Interviewer: What surface does this minibinder cover on its target, the RsbT co-antagonist protein RsbRD N-terminal domain-containing protein from Listeriaceae?

The target sequence is MSSVMRFLSDHTEEAVDYWISTYYVTSEEYQARKYTPGYIDAHRKETITLLKLALLNEESIPTNAKSMGEDRYDMQTSFKDALTSHMSFYRAMNEFLIIHYTKRTFFCVEEEFLDALLKLRKYEAASMEQLIAGYTMQEGLEAPTA

The starting binder is MSETEEQVEEALEELREFLDEIREIIEERGVSDDIVLISLGSALVGNIAAEYPDPEVARALNEELDAFFEEVRSA

Structure prediction before any mutation:
Amino acid sequence: MSSVMRFLSDHTEEAVDYWISTYYVTSEEYQARKYTPGYIDAHRKETITLLKLALLNEESIPTNAKSMGEDRYDMQTSFKDALTSHMSFYRAMNEFLIIHYTKRTFFCVEEEFLDALLKLRKYEAASMEQLIAGYTMQEGLEAPTA
Amino acid sequence: MSETEEQVEEALEELREFLDEIREIIEERGVSDDIVLISLGSALVGNIAAEYPDPEVARALNEELDAFFEEVRSA
Repeated sequence: MSSVMRFLSDHTEEAVDYWISTYYVTSEEYQARKYTPGYIDAHRKETITLLKLALLNEESIPTNAKSMGEDRYDMQTSFKDALTSHMSFYRAMNEFLIIHYTKRTFFCVEEEFLDALLKLRKYEAASMEQLIAGYTMQEGLEAPTA
Repeated sequence: MSETEEQVEEALEELREFLDEIREIIEERGVSDDIVLISLGSALVGNIAAEYPDPEVARALNEELDAFFEEVRSA
């Protein structure tokens, strides 16, 4: 694990909180669920757990992302909202790392920082594909019969 | 022009808009162009993929973007 990925792994709560406060609060899902007791807190805890797992074992990403897509369809989250929120998570992780890299909260050479961002890009690509697969498969199961 | 070709042209117009924003960020922040491009390129793919609920479209977009970043980094 690179020093950059270790920094993210050591600060997963802060990184997830940045995503929630910056992007997730504007989503349809958040606005629909903010009055559902315990939902936002449970989603926060799940997101932190999944981030830690992805950083520890990237092979977990496809299965977890597919399940997340299925869940979002079952919860009646629109496709656009589900995808936008999912992609904003990776945008938030990049921003979190850039902020701390720029502020010198941790130190690495620029090449190591680029390597870490490209690795997060690979996580993002795998998770995007599988989120969409899970959502659309679940939607197909409920399609009306002619 | 096919439906796919028409949709590609629409995406290119959106790309130009994002590239203009990236240019401004690069000039202001002093962070390398590669760092900024990686951070903003993903948002473009996400915006495009939101219009095509198909995992094969998402796979194709991300493969294209990752290939582009590999070229830029190797230059």

Designer: It covers a helical face where hydrophobic side chains lie among charged ones. The binder's second and third helices run from target L114 and L118, past R121, toward M128 and I132, and the loop between them reaches target F79. All structures and binding effects here are predictions, with no measurements behind them.

Interviewer: The starting design is our baseline. What does A49->K do?

Designer: Binder A49, in helix 2, only grazes target F79, L83 and M128. The predicted effect is strongly negative, and no reliable binding arrangement emerges. A long, charged lysine probably fits poorly among those hydrophobic side chains.

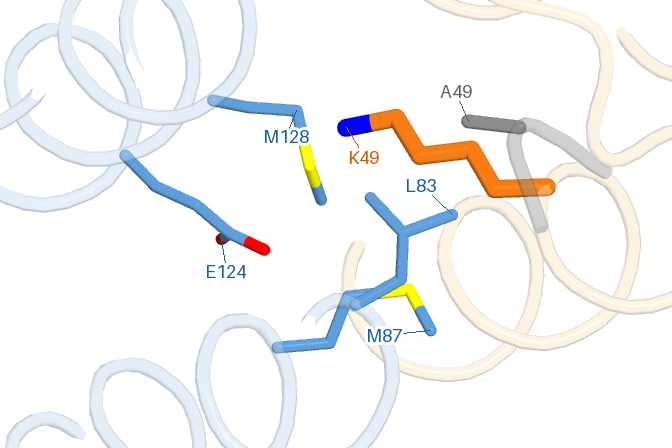
A49->K beside target L83, M87, E124 and M128, with the old side chain gray, the new one orange and target residues blue. The close-ups each come from a single predicted structure, whose polar contacts are dashed; the description keeps to bonds found in a majority of the models.

Interviewer: What about D54->N, in the binder's loop?

Designer: D54 makes marginal contact with target I132. The modelled interaction gets much stronger, and this becomes the baseline. Asparagine touches I132 just as lightly, so that contact doesn't explain the gain. Removing a negative charge near a partly acidic surface may help.

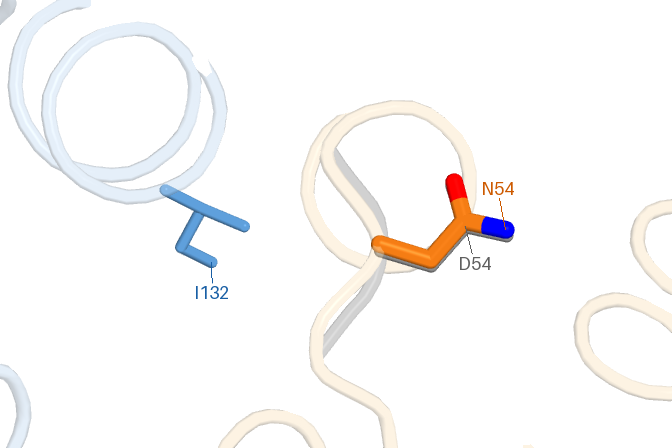
D54->N beside target I132.

Interviewer: How does N62->I fare?

Designer: Binder N62, in helix 3, hydrogen bonds to target R121 and rests against A125. The substitution is heavily disfavored by the calculation, which cannot place the binder with confidence. Isoleucine's side chain cannot hydrogen bond, a likely cost beside this arginine.

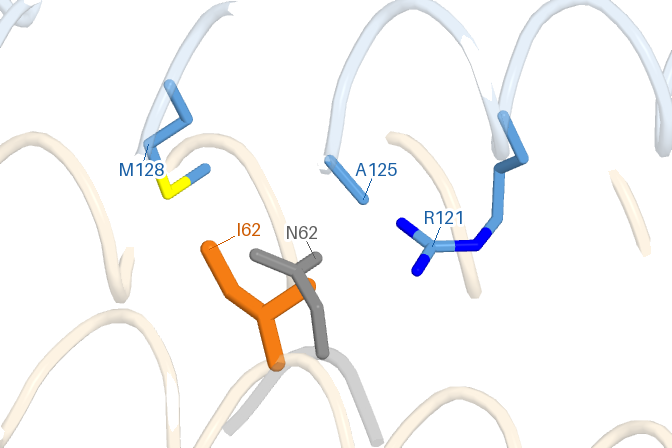
N62->I laid onto the baseline pose, with target R121, A125 and M128.

Interviewer: This round pairs P55->T with F69->Q. What happens?

Designer: Both sit in binder helix 3, P55 against target E129, I132 and A133, and F69 against L118 and R121. The predicted effect is about neutral, so the baseline stays. Threonine retains I132 and A133, and glutamine retains L118. Binder I38 and S42 lose touch with R121, while binder E51 gains a salt bridge to target K80. Gains and losses may offset each other.

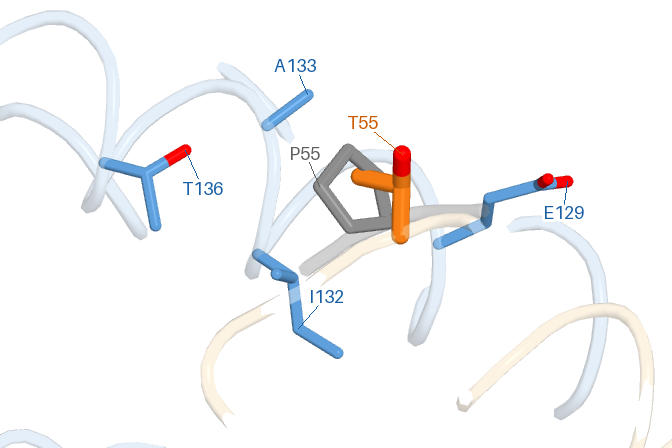
P55->T with target E129, I132, A133 and T136.

Interviewer: And S42->Y, in binder helix 2?

Designer: S42 hydrogen bonds to target R121 and E124. The modelled interaction gets weaker. Tyrosine lies against target Y90, N94, R121 and E124 and bonds to the R121 backbone, but binder I38 loses its R121 contact. The ring may disturb packing that a small serine allows.

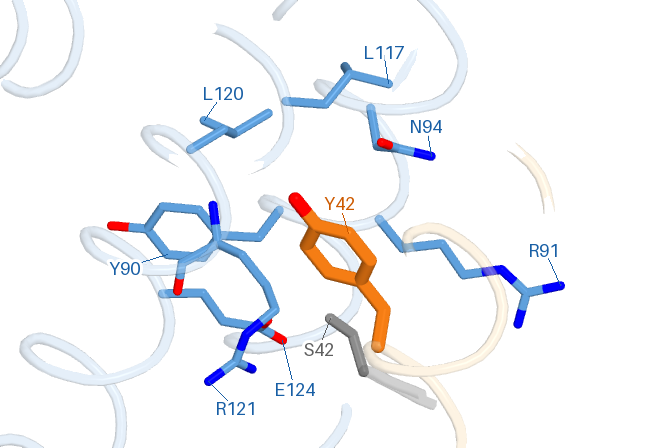
S42->Y with target Y90, N94, R121 and E124.

Interviewer: What comes of N62->L?

Designer: The binder's asparagine again starts with a hydrogen bond to target R121 and contact with A125. The predicted effect is strongly negative, leaving no dependable pose. Leucine is close to asparagine in shape, which suggests that the missing polar group is the trouble.

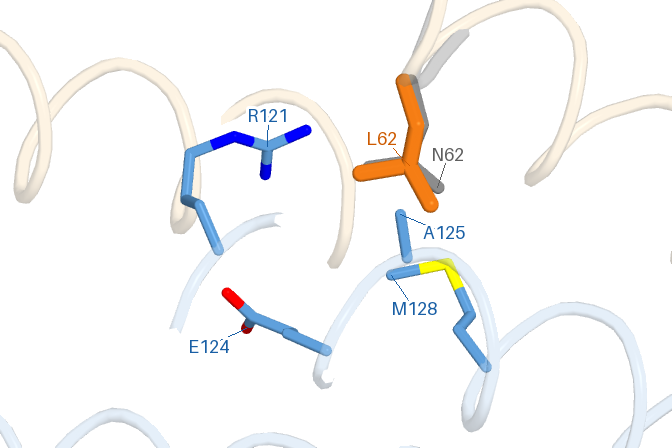
N62->L laid onto the baseline pose, with target R121, E124, A125 and M128.

Interviewer: How about I38->K?

Designer: Binder I38, in helix 2, nestles against target L117, L118 and R121. Lysine is strongly disfavored by the calculation, and the binder's placement becomes uncertain. It would put a positive charge between leucines and beside an arginine, probably a costly setting.

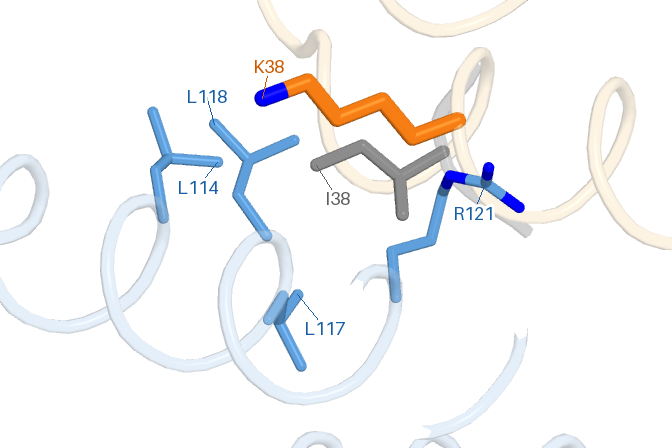
I38->K laid onto the baseline pose, with target L114, L117, L118 and R121.

Interviewer: What do P53->Y and P55->M do together?

Designer: P53, in the binder's loop, touches target F79, while P55 meets E129, I132 and A133. The modelled interaction gets weaker. Methionine keeps the same partners, and tyrosine adds target Y135, T136 and a hydrogen bond to E139, yet binder I38 and S42 lose R121. The rigid prolines may help position the helices, though their separate roles are unresolved.

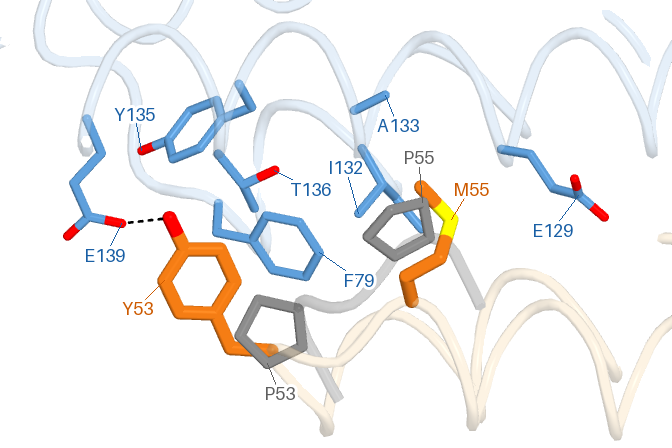
P53->Y and P55->M with target F79, E129, I132, Y135 and E139.

Interviewer: Where does D66->Q lead?

Designer: Binder D66, in helix 3, forms a salt bridge with target R121. There is a large negative predicted effect. Glutamine hydrogen bonds to R121 and touches A125, but the pose shifts, and binder I38 and S42 lose that arginine. A neutral hydrogen bond apparently cannot replace the short, charged aspartate.

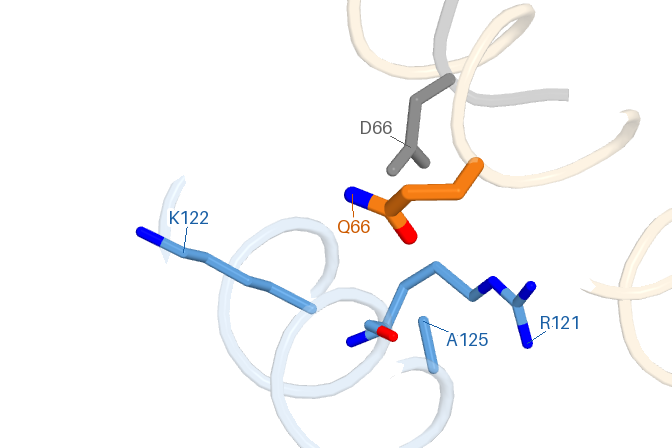
D66->Q with target R121, K122 and A125.

Interviewer: This round combines N62->A and R73->F. How does it go?

Designer: Binder N62 bonds to target R121. R73, near the end of binder helix 3, forms salt bridges with target E111 and D115 and touches L118. The pair is heavily disfavored by the calculation, with no trustworthy complex. Both substitutions remove polar groups, so either or both could be responsible.

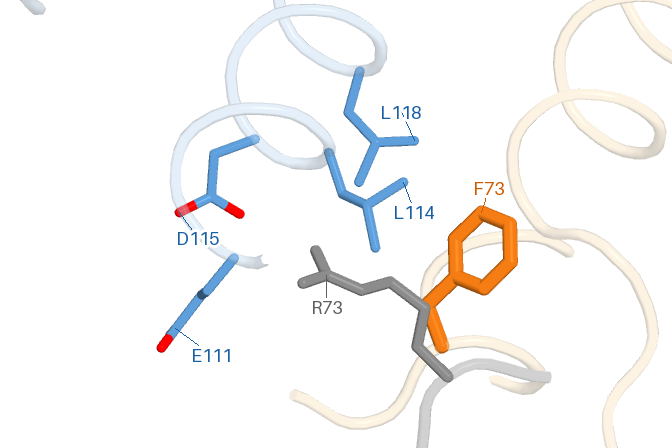
R73->F with target E111, L114, D115 and L118.

Interviewer: What about I38->E?

Designer: The binder's isoleucine sits against target L117, L118 and R121. With glutamate, the modelled interaction gets much weaker, and no convincing pose appears. Although glutamate could pair with arginine, the poor showing of both charges suggests that this site needs hydrophobic packing.

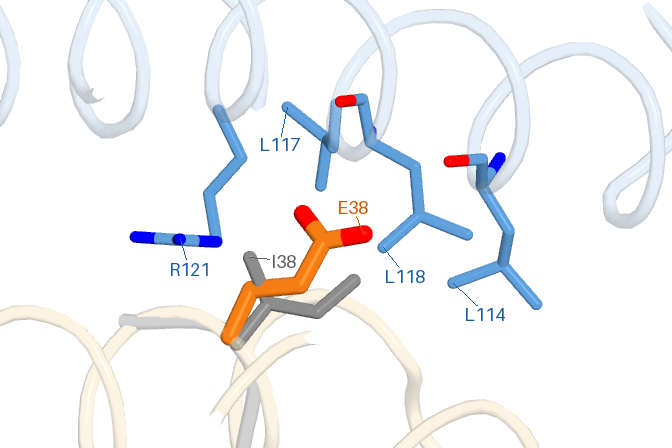
I38->E laid onto the baseline pose, with target L114, L117, L118 and R121.

Interviewer: And I38->E together with D66->E?

Designer: Both original binder residues meet target R121, I38 through packing and D66 through charge. The predicted effect is strongly negative, again without a reliable placement. I38->E alone does that, so this says little about the longer acid at 66.

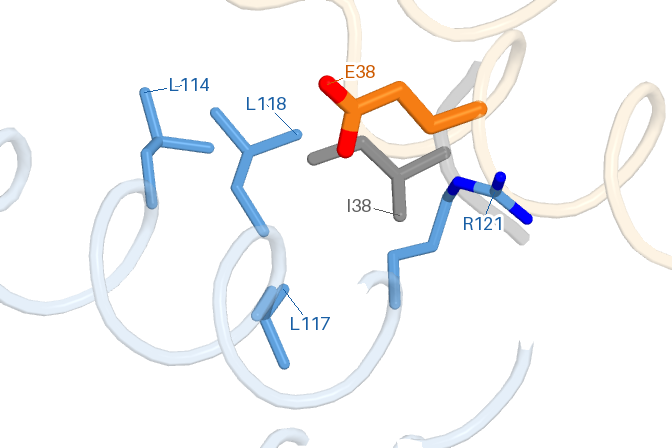
I38->E from the paired substitution, laid onto the baseline pose near target L117, L118 and R121.

Interviewer: What happens with D34->E and A43->N?

Designer: Both are in binder helix 2, where D34 touches target L114 and A43 has no consistent partner. The pair is favored by the calculation and becomes the baseline. Glutamate still meets L114, while asparagine lies against target R91 and hydrogen bonds to it. That bond or glutamate's longer reach could help, but the round doesn't separate them.

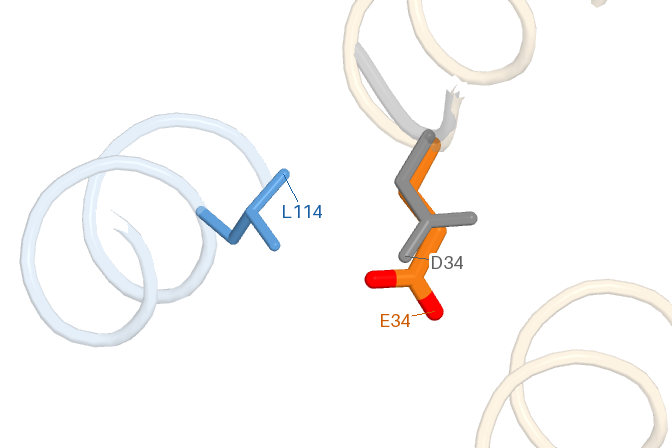
D34->E beside target L114.

Interviewer: How does P53->D fare?

Designer: This binder proline rests on target F79. The modelled interaction gets far weaker. Aspartate loses F79 and sits near the negatively charged target E139, while binder I38 and S42 lose R121. Charge repulsion and a looser loop are both plausible causes.

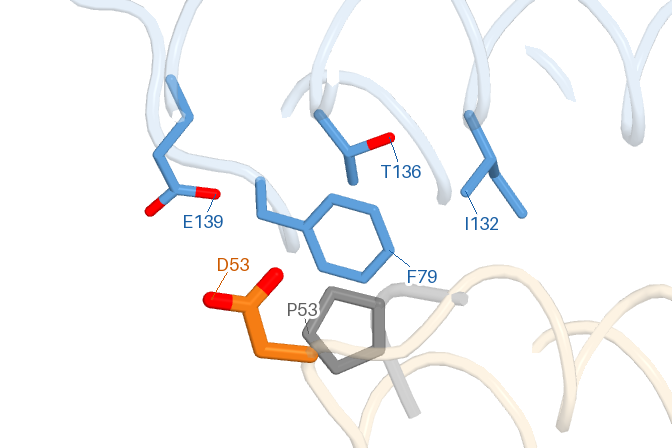
P53->D with target F79, I132, T136 and E139.

Interviewer: What about N43->Y with P53->Y?

Designer: Binder N43 hydrogen bonds to target R91, and P53 contacts F79. The predicted effect is negative, by a wide margin. Y43 touches R91 without the bond, while Y53 keeps F79 and adds target Y135, T136 and E139. Losing the bond or proline's rigidity may outweigh the extra contacts.

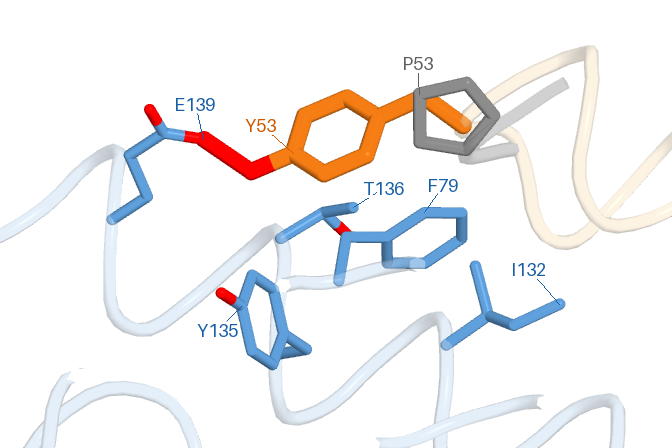
P53->Y with target F79, Y135, T136 and E139.

Interviewer: What does E34->M do?

Designer: Binder E34 lies against target L114. The predicted effect is positive, and methionine joins the baseline. It keeps L114 as its partner, and binder R73 gains a hydrogen bond to the backbone of target E111. A flexible hydrophobic chain probably suits leucine better than an acid does.

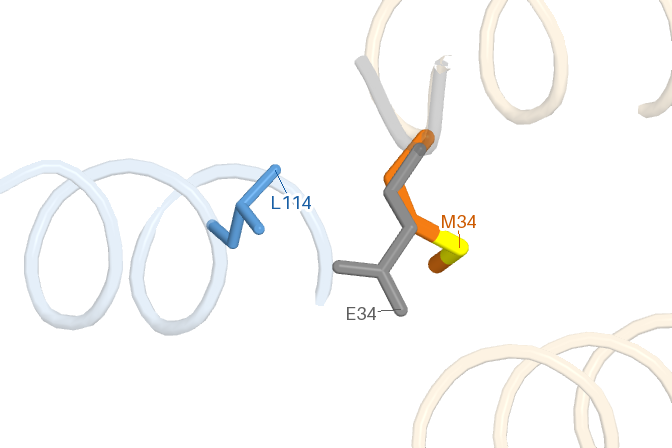
E34->M beside target L114.

Interviewer: And I38->Y?

Designer: Binder I38 contacts target L117, L118 and R121. Tyrosine is disfavored by the calculation. It holds on to the leucines but loses R121, suggesting that a bulky ring supplies some hydrophobic packing with a poorer fit.

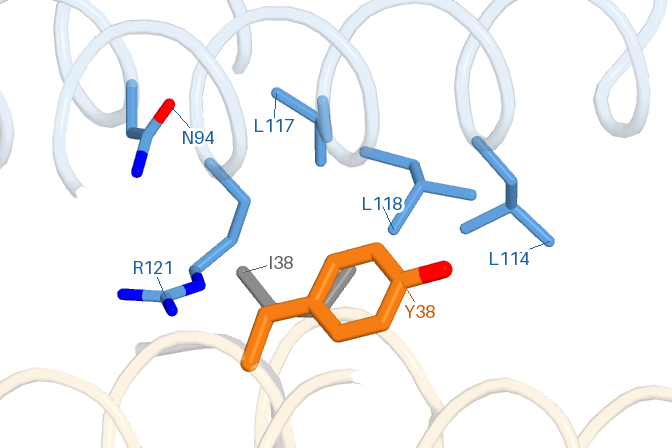
I38->Y with target N94, L114, L117, L118 and R121.

Interviewer: What comes of N62->H?

Designer: Binder N62 bonds to target R121 and touches A125. The modelled interaction is essentially unchanged, so asparagine stays. Histidine preserves both contacts and adds target E124 and M128, while binder V45 loses M128. Set beside isoleucine and leucine, this supports the idea that the hydrogen bond matters.

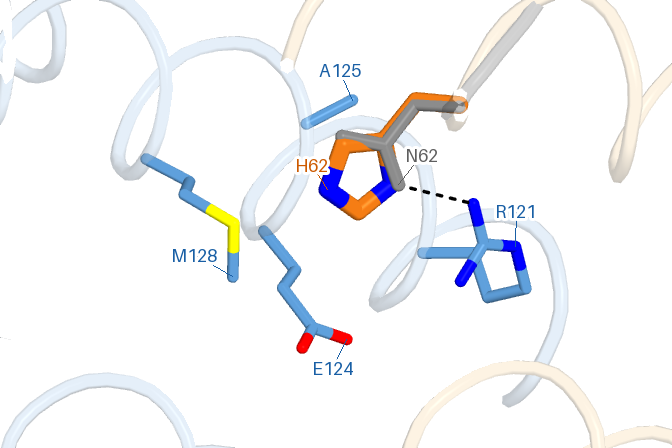
N62->H with target R121, E124, A125 and M128.

Interviewer: How about M34->S?

Designer: Binder M34 leans on target L114. The predicted effect is negative. Serine still reaches L114, but binder R73 loses its bond to the target E111 backbone. The small polar side chain probably covers the leucine less well.

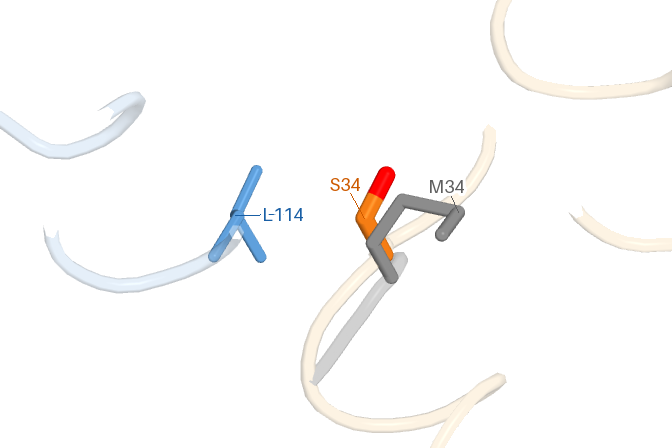
M34->S beside target L114.

Interviewer: Which design ranks best overall?

Designer: The one carrying D34->M, A43->N and D54->N relative to the start. Its modelled interaction is much stronger than the starting design's, and its interface is predicted with confidence.

Its sequence is MSETEEQVEEALEELREFLDEIREIIEERGVSDMIVLISLGSNLVGNIAAEYPNPEVARALNEELDAFFEEVRSA

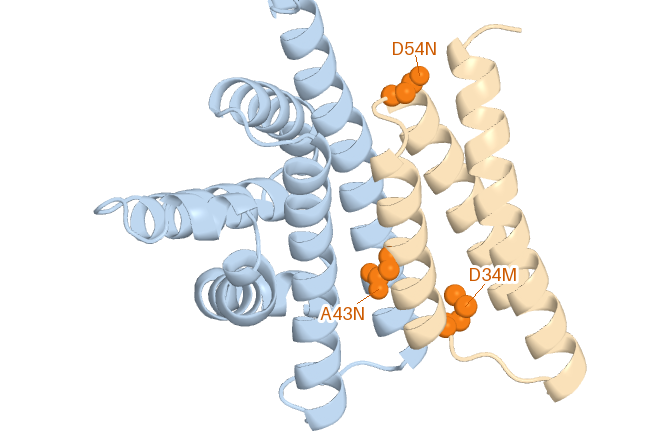
The final complex, with the target pale blue, the binder pale orange and the changed side chains M34, N43 and N54 as orange spheres.

Interviewer: So what does this target want from a binder?

Designer: The predictions favor surrounding target R121 with complementary binder side chains: isoleucine at 38 for packing, a small serine at 42, a hydrogen-bonding asparagine or histidine at 62, and aspartate at 66 for a salt bridge.

Around that center, they favor hydrophobic methionine at binder position 34 against target L114, proline at 53 against target F79, and neutral asparagine over aspartate at 54. The best design also pairs binder N43 with target R91, and binder R73 with target E111 and D115, though neither contribution is isolated.

The calculations argue against lysine at binder position 49, either charge at 38, an acid at 53 and purely hydrophobic side chains at 62. Tyrosine at 38 or 42 is also disfavored, and in both cases position 38 loses its packing against target R121.